# Reading swaps in a nanobody against 3-hydroxyacyl-CoA dehydrogenase

The starting design is a 126-residue nanobody that sits mainly against the strands of its target, 3-hydroxyacyl-CoA dehydrogenase from an Actinomycetota bacterium. All structures and binding outcomes here are computed predictions, not laboratory measurements.

Target sequence: MQRDIFQEDFEDFENLPDATEQLKFIAPAVVEVLAGVRTVEQLSPMLSENIYLKLRDRAARAAKSRADSGSRIERPNLVVRNLHQESNKPGVIQSVVLLSSSIRTRAVAIRLESRNRRWLATAVSIL

Starting design: QVQLVESGGGLVQAGDSLRLSCAASGRTSSVSLFAWFRQAPGKEREFVAAIFRSSTGTYYADSVRGRFTISKDNAKNTVNLRMNSLKSEDTAIYYCAALNFYRIGGGDVEFAYFYWGQGTQVTVSS

A model of the two together, with the target as the first chain:
């Protein structure tokens, strides 16, 4: 239970959030950002800088496209139906999260990498 | 760097079975996931099924679960979709897709890449 005073903190991963819970949050949240009902800043602690910038830019383009076409912002009611994750090396998780709405099933592919005792999404692809 | 060619589409009657095949070529060893998508006229493209290359994990949209089976042959770089108990609602162009999670290395921001086939038409008449 208590750590030995001679033990270094070898286990960066010991205090990591549950990757499954983080994937269940990130996947619908990314779809919501693109739909215009969530800000990308709400996800920024969980995204690498590169993914944050890309998502921000995509969200801006989606918002412009909706404005240009006169489309309303639609609030997706997304439910996580299933999730697959696998790890081919320590600190890396590759996953697919299945999301249902009343209209269709969507999939979000996410790569997580550990950094500073956190999981960061370093790849996100909405299917 | 990955090319995908679908085959096996056609016209069938409701209740029939059909088997789609997707042949992958090129740098297929870098693919993490194969998937099938479909797009009906006037609708957005939707997910159908996925299979990881390195494991036996499979995933299905709710609308096809229990009727469709995705499978792979890593030695031949093919992915198959067996579709049973077909319904008119299954009418669509079916696309094979391949995803490479690992293509993003060393600060590259271009992500997981999806490679797409040209699609194969499946038409289910009542």

Numbering runs sequentially along each chain, without an antibody scheme. In the binder's CDR2 loop, Phe52 and Tyr59 lie against target His84. In CDR3, Phe101 meets target Gln94 and Ala109, while Phe111 meets target Ile51 and Lys54. Leu33 in CDR1 and several framework residues also touch the target. Each step makes swaps in the parent sequence, the best design so far.

## S54P/E110Q

What does S54P/E110Q do to predicted binding?

The predicted effect is neutral. Binder Pro54 loses serine's hydrogen bond to target Glu86, and Gln110 trades a salt bridge with target Lys54 for packing and a hydrogen bond with target Arg111. Gains and losses may cancel.

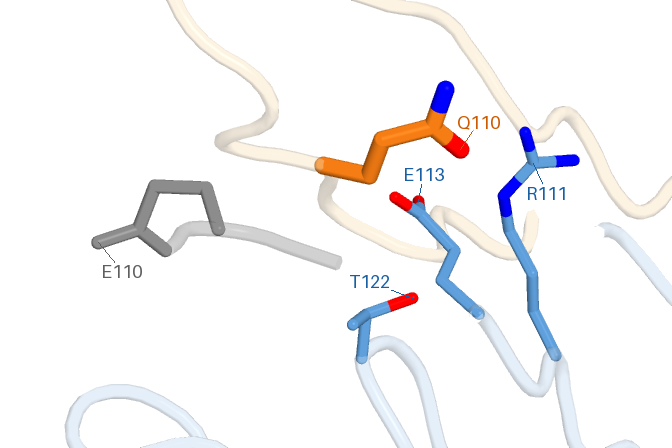
E110Q near target Arg111, Glu113 and Thr122, with the old binder overlaid on the new pose (old side chain gray, new orange, target blue). Throughout, dashed lines are the polar contacts of just the one model drawn; some don't hold up in repeat predictions, and the text doesn't count them.

## F52M/S54I

How does F52M/S54I, with two aliphatic side chains in CDR2, fare?

It scores about level with the parent sequence. Binder Met52 keeps target His84 but leaves Glu86 and Val96, and binder Ile54 makes no lasting contact. An aromatic ring at position 52 appears dispensable.

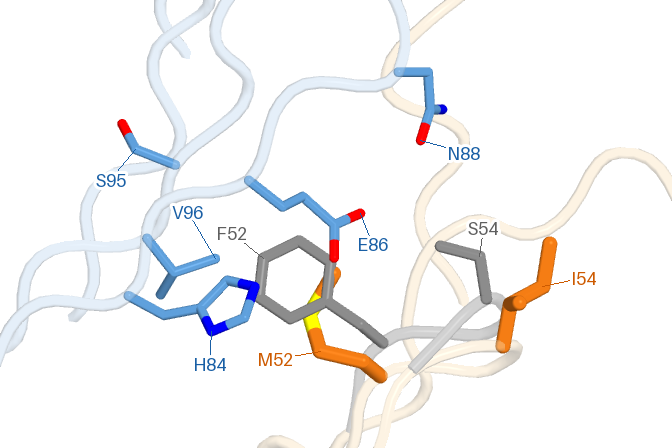
F52M/S54I with target His84, Glu86 and Val96.

## F52R/F111E

What happens when F52R/F111E turns two rings into charges?

The variant scores below the parent sequence. The rings cover target His84 and Val96 at one site and Ile51 at another, where burying charges may be costly. With no reliable pose, that remains a guess.

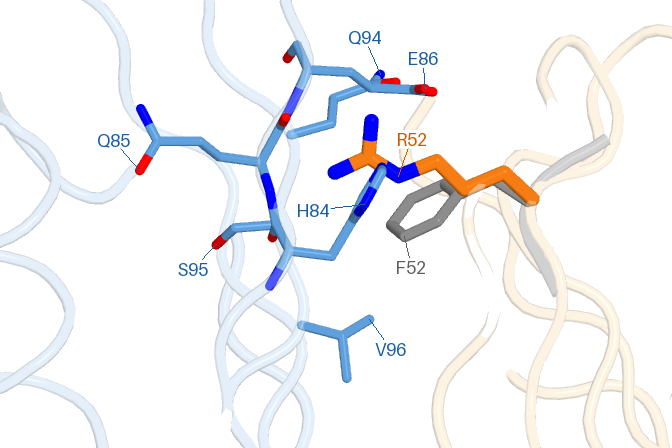
F52R overlaid on the earlier pose, near target His84, Glu86 and Val96.

## F52W/F114D

Where does F52W/F114D land?

The predicted effect is negative, and the binder's placement is uncertain. Aspartate probably cannot replace binder Phe114 against the hydrophobic target Leu127, though tryptophan could also crowd target His84.

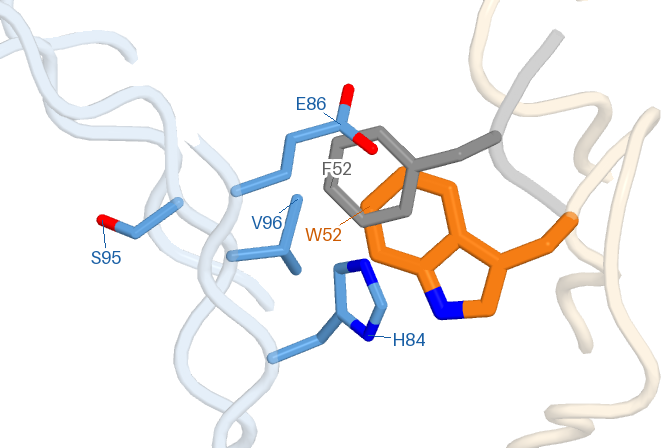
F52W with target His84, Glu86 and Val96.

## F101R/F111L

What follows from changing two CDR3 rings with F101R/F111L?

This step scores below the parent sequence and yields no dependable pose. Arginine may suit the surface around target Ala109 poorly, but the smaller leucine could also lose packing against target Ile51.

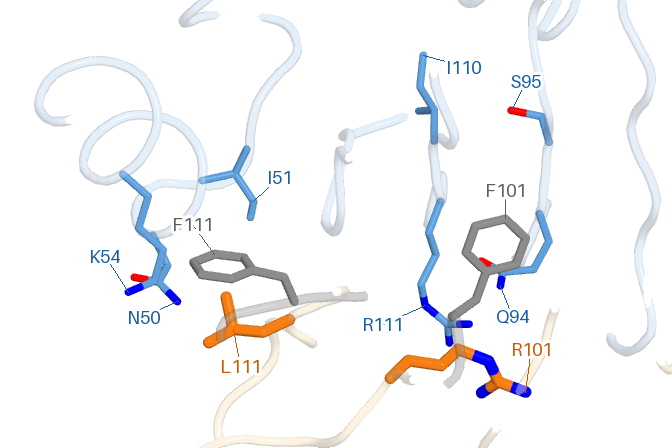
F101R/F111L with target Ile51, Lys54, Gln94 and Arg111.

## S54Y/F111D

How does S54Y/F111D, adding one ring and removing another, compare?

The predicted effect is neutral. Neither new residue holds a contact, so their predecessors' hydrogen bond to target Glu86 and packing against target Ile51 and Lys54 disappear. This parent sequence seems to depend little on either.

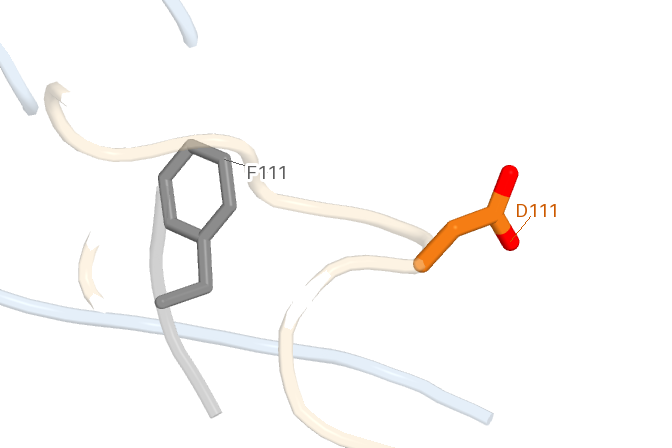
F111D with the old binder overlaid on the new pose and no target residue close enough to draw.

## F52N/F101H

What is the effect of the more polar pair F52N/F101H?

The predicted effect is negative, with no trustworthy pose. Both swaps reduce hydrophobic surface facing the target's strands, near Val96 and Ala109. That may explain the drop, although neither swap is tested alone.

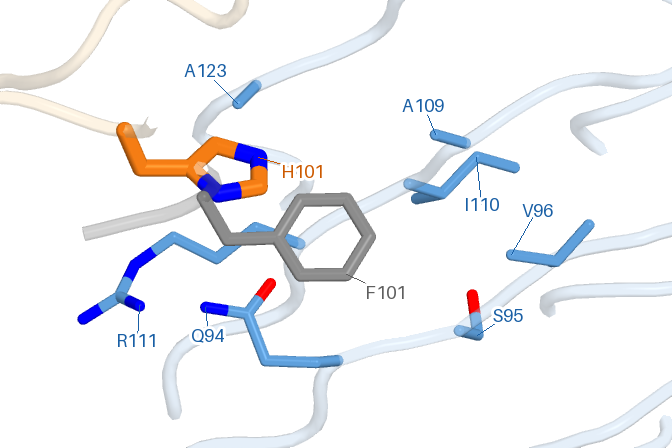
F101H with target Gln94, Ala109 and Arg111.

## S32E/Y102L

How does the design respond to S32E/Y102L?

It scores roughly even with the parent sequence, still the starting design. Binder Ser32 only grazes target Gln94, while binder Tyr102 rests against target Arg111. Neither replacement keeps a stable contact, suggesting those interactions add little here.

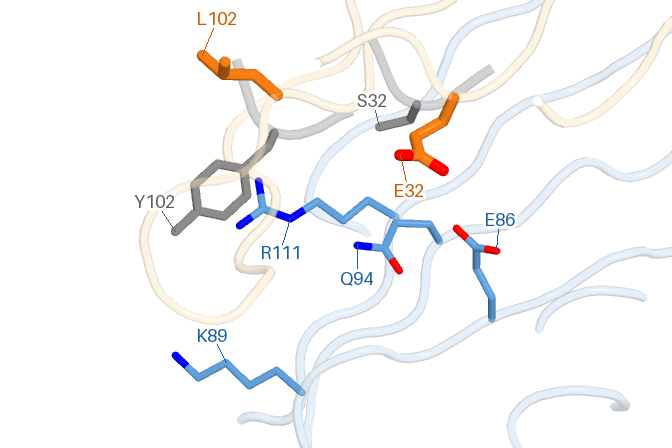
S32E/Y102L with target Glu86, Lys89, Gln94 and Arg111.

## F52P/Y59F

What comes of altering CDR2 with F52P/Y59F?

It scores above the parent sequence, and both swaps carry forward. Binder Pro52 touches only target His84, and binder Phe59 keeps target His84 and Leu98 but lacks tyrosine's hydrogen bond.

The pose shifts: the backbones of binder Arg45 and Phe47 gain hydrogen bonds to target Arg104 and Thr105, and binder Ser32 bonds to target Gln94. This reseating may outweigh the lost contacts, including binder Glu44's salt bridge to target Arg104.

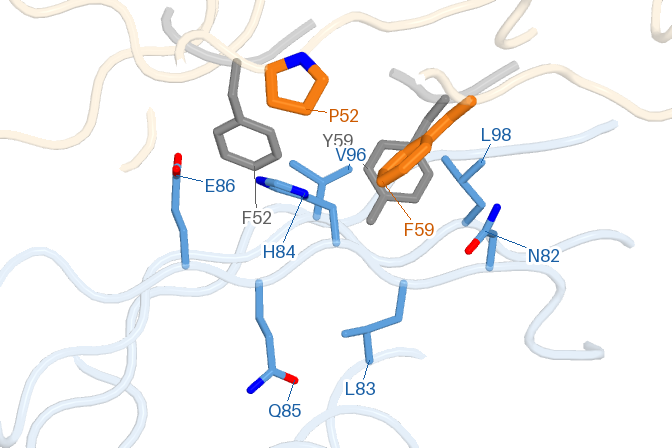
F52P/Y59F with target Asn82, His84, Val96 and Leu98.

## T28I/R103Y

What does T28I/R103Y do in this background?

The predicted effect is strongly negative. Binder position 28 has no stable contact before or after. Binder Arg103 forms a salt bridge with target Glu113, despite nearby positive charges, whereas Tyr103 finds no partner. The pose moves and both new framework hydrogen bonds vanish, which may account for the large drop.

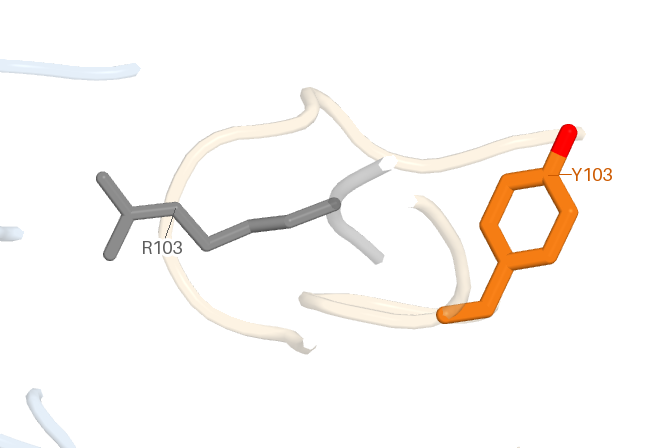
R103Y with the old binder overlaid on the new pose and no target residue within drawing range.

## L33R/F59W

How do the larger side chains of L33R/F59W fare?

They score far below the parent sequence, and the pose is unresolved. Arginine puts a charge where binder Leu33 meets the nonpolar target Val96, while tryptophan may be too bulky beside target His84 and Leu98. Either could be responsible.

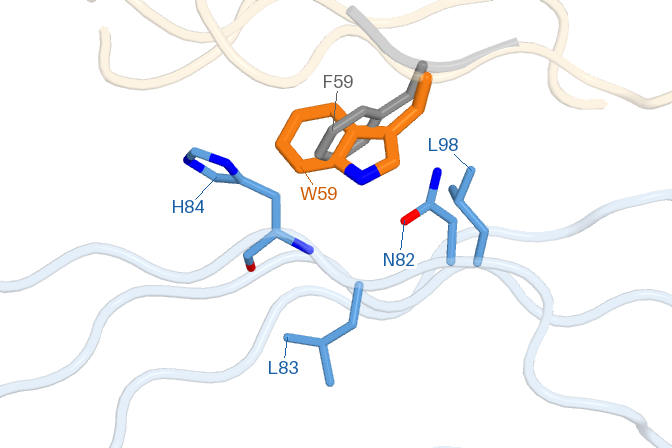
F59W overlaid on the earlier pose, near target Asn82, His84 and Leu98.

## F101Y/F111I

What does the model make of F101Y/F111I?

It scores far below the parent sequence. Binder Tyr101 gains a hydrogen bond to the backbone of target Ser95 but loses phenylalanine's packing against target Ala109 and Ile110. Binder position 111 only brushes the target before and after. The hydroxyl plausibly draws the ring off its hydrophobic seat, though the swaps are not separated.

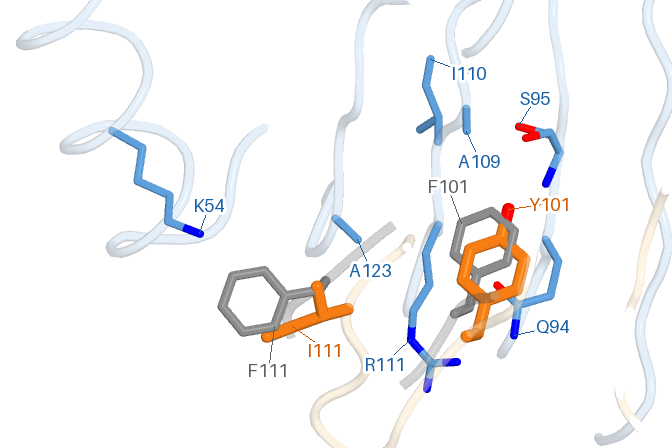
F101Y/F111I with target Ser95, Ala109, Ile110 and Ala123.

## F59S/V109H

Where does F59S/V109H place the design?

The predicted effect is negative. Binder Ser59 hydrogen-bonds to target His84 but loses the ring's contact with target Leu98, and binder His109 loses valine's glancing contact with target Asn50 and Lys54. Salt bridges gained elsewhere apparently do not offset these losses and that of binder Ala112's bond to target Ser125.

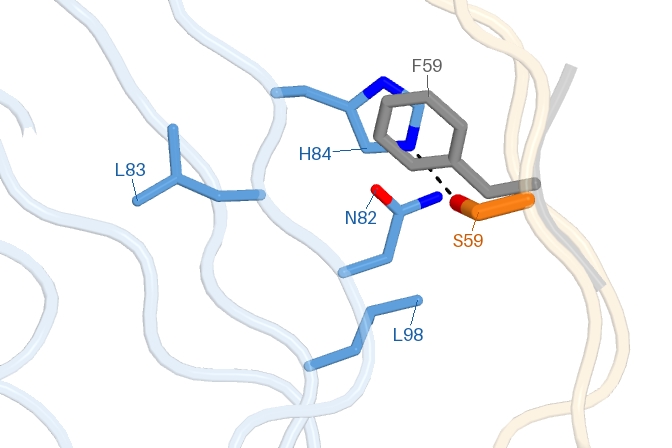
F59S with target Asn82, His84 and Leu98.

## F59Y/V109N

What about F59Y/V109N at the same positions?

The predicted effect is positive, making this the parent sequence, with Pro52 retained. Restored binder Tyr59 hydrogen-bonds to target His84 and reaches Asn82 while keeping Leu98. Binder Asn109 has no lasting contact. Offering both ring and hydroxyl may help, but the pose also shifts, so tyrosine cannot take sole credit.

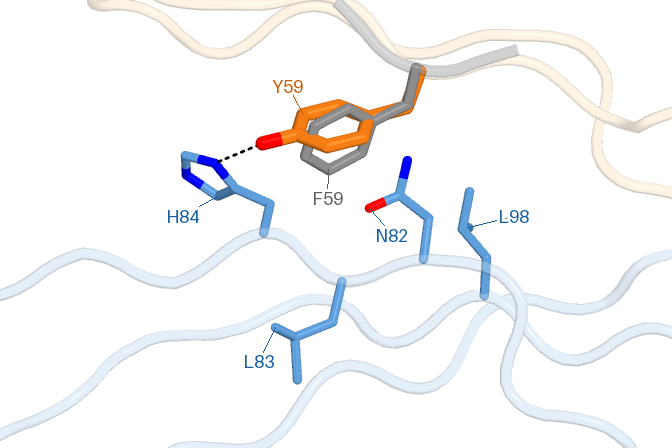
F59Y with target Asn82, His84 and Leu98.

## N100G/R103G

What happens when N100G/R103G puts two glycines in CDR3?

The variant scores far below the parent sequence and cannot be placed reliably. Neither binder Asn100 nor Arg103 steadily touches the target in the current pose, so contacts do not explain this. Glycines may make the loop too flexible.

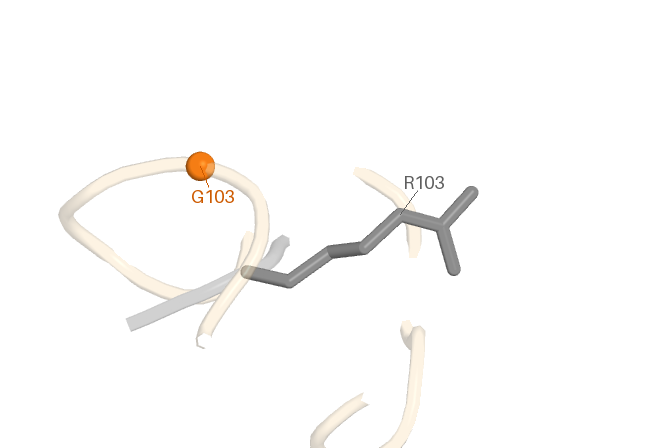
R103G overlaid on the earlier pose, with no target residue near enough to show.

## T56G/I104E

How does T56G/I104E compare?

The predicted effect is strongly negative, with an uncertain pose. Contacts again give no explanation, as binder Thr56 and Ile104 have no stable target partners. They may instead support the shapes of their loops.

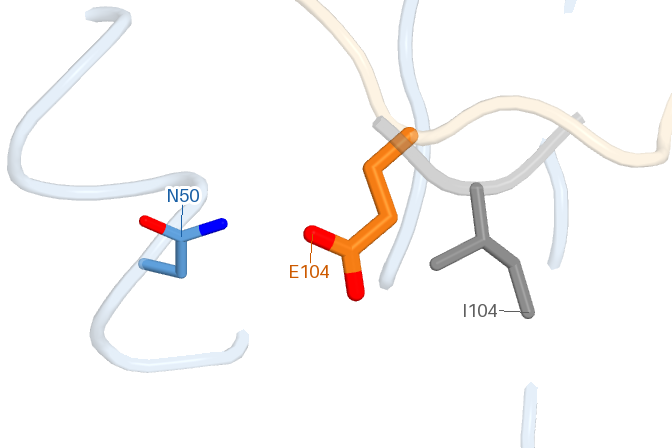
I104E overlaid on the earlier pose, near target Asn50.

## Y102K/F111D

What do the opposite charges of Y102K/F111D bring?

The design scores far below the parent sequence. Binder Lys102 loses tyrosine's contacts with target Asn88 and Gln94. Binder Asp111 forms a salt bridge with target Lys54 but gives up packing against target Ile51, Val124 and Ser125. Both positions tolerate swaps in the starting design, F111D included, so their broader contacts in this pose may make them more sensitive.

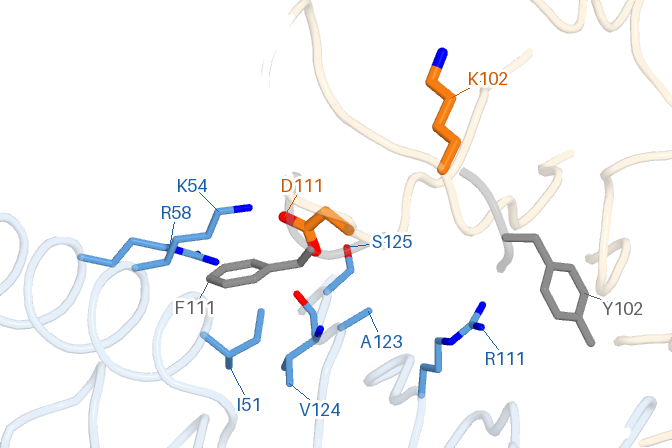
Y102K/F111D with target Ile51, Lys54, Val124 and Ser125.

## E110W/F111V

What results from the neighboring swaps E110W/F111V?

The pair scores far above the parent sequence and is kept. Binder Glu110 only skims target Lys54, whereas Trp110 lies against target Arg111 and Thr122. Binder Val111 gives up phenylalanine's packing and just brushes target Ala123. Elsewhere, binder Leu33 regains target Val96, and binder Phe101 regains target Ile110.

Tryptophan's broad ring suits arginine's flat, charged group, and the smaller valine may let the loop settle. Their separate contributions are unknown.

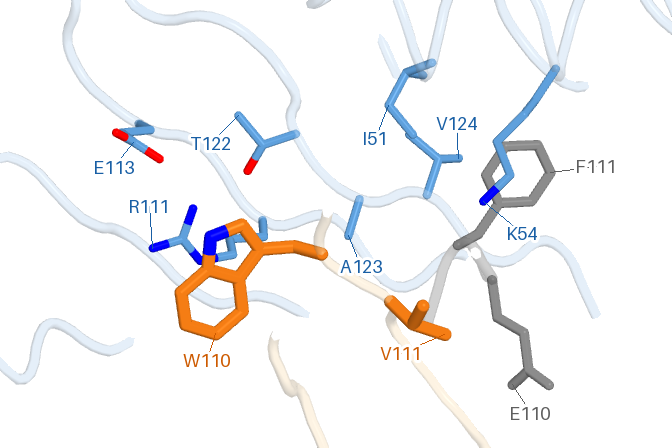
E110W/F111V with target Lys54, Arg111, Thr122 and Ala123.

## F52P/V109N/E110W/F111V

The best design overall carries these four swaps. It scores far above the starting design, and its interface is predicted with confidence.

Final sequence: QVQLVESGGGLVQAGDSLRLSCAASGRTSSVSLFAWFRQAPGKEREFVAAIPRSSTGTYYADSVRGRFTISKDNAKNTVNLRMNSLKSEDTAIYYCAALNFYRIGGGDNWVAYFYWGQGTQVTVSS

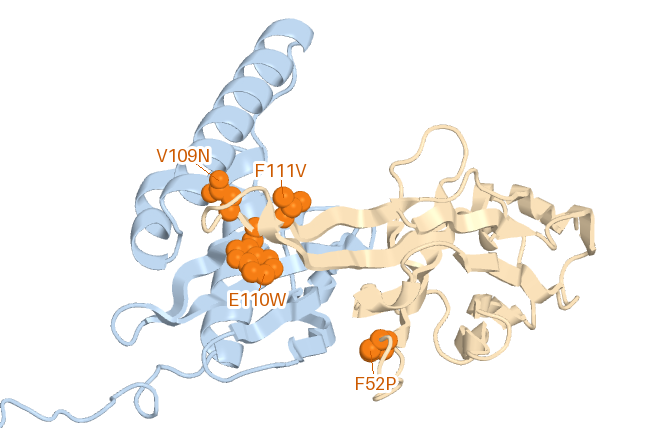
The whole final complex, with the target pale blue, the binder pale orange and side chains that differ from the start as orange spheres.

## What this target wants from a binder

The predictions favor hydrophobic and aromatic cover across the target's strands. Binder Phe101 sits against target Gln94, Ala109, Ile110 and Arg111, and binder Trp110, paired with Val111, covers target Arg111 and Thr122. Binder Leu33 meets target Val96, while binder Phe37, Phe114 and Trp116 gather around target Leu127.

At target His84, the favored binder combination is a compact Pro52 with Tyr59, which supplies both a ring and a hydrogen bond. The backbones of binder Arg45, Phe47 and Ala112 bond to target Arg104, Thr105 and Ser125, and binder Asp62 pairs with target Arg81.

Because swaps come in pairs, the warnings are inferences. The predictions disfavor designs with a more polar residue at binder position 101, even tyrosine, a charge at 33 or 114, or serine or tryptophan at 59. They also favor retaining binder Thr56, Asn100, Arg103 and Ile104, which may shape the loops, and preserving packing over trading it for a new hydrogen bond or salt bridge.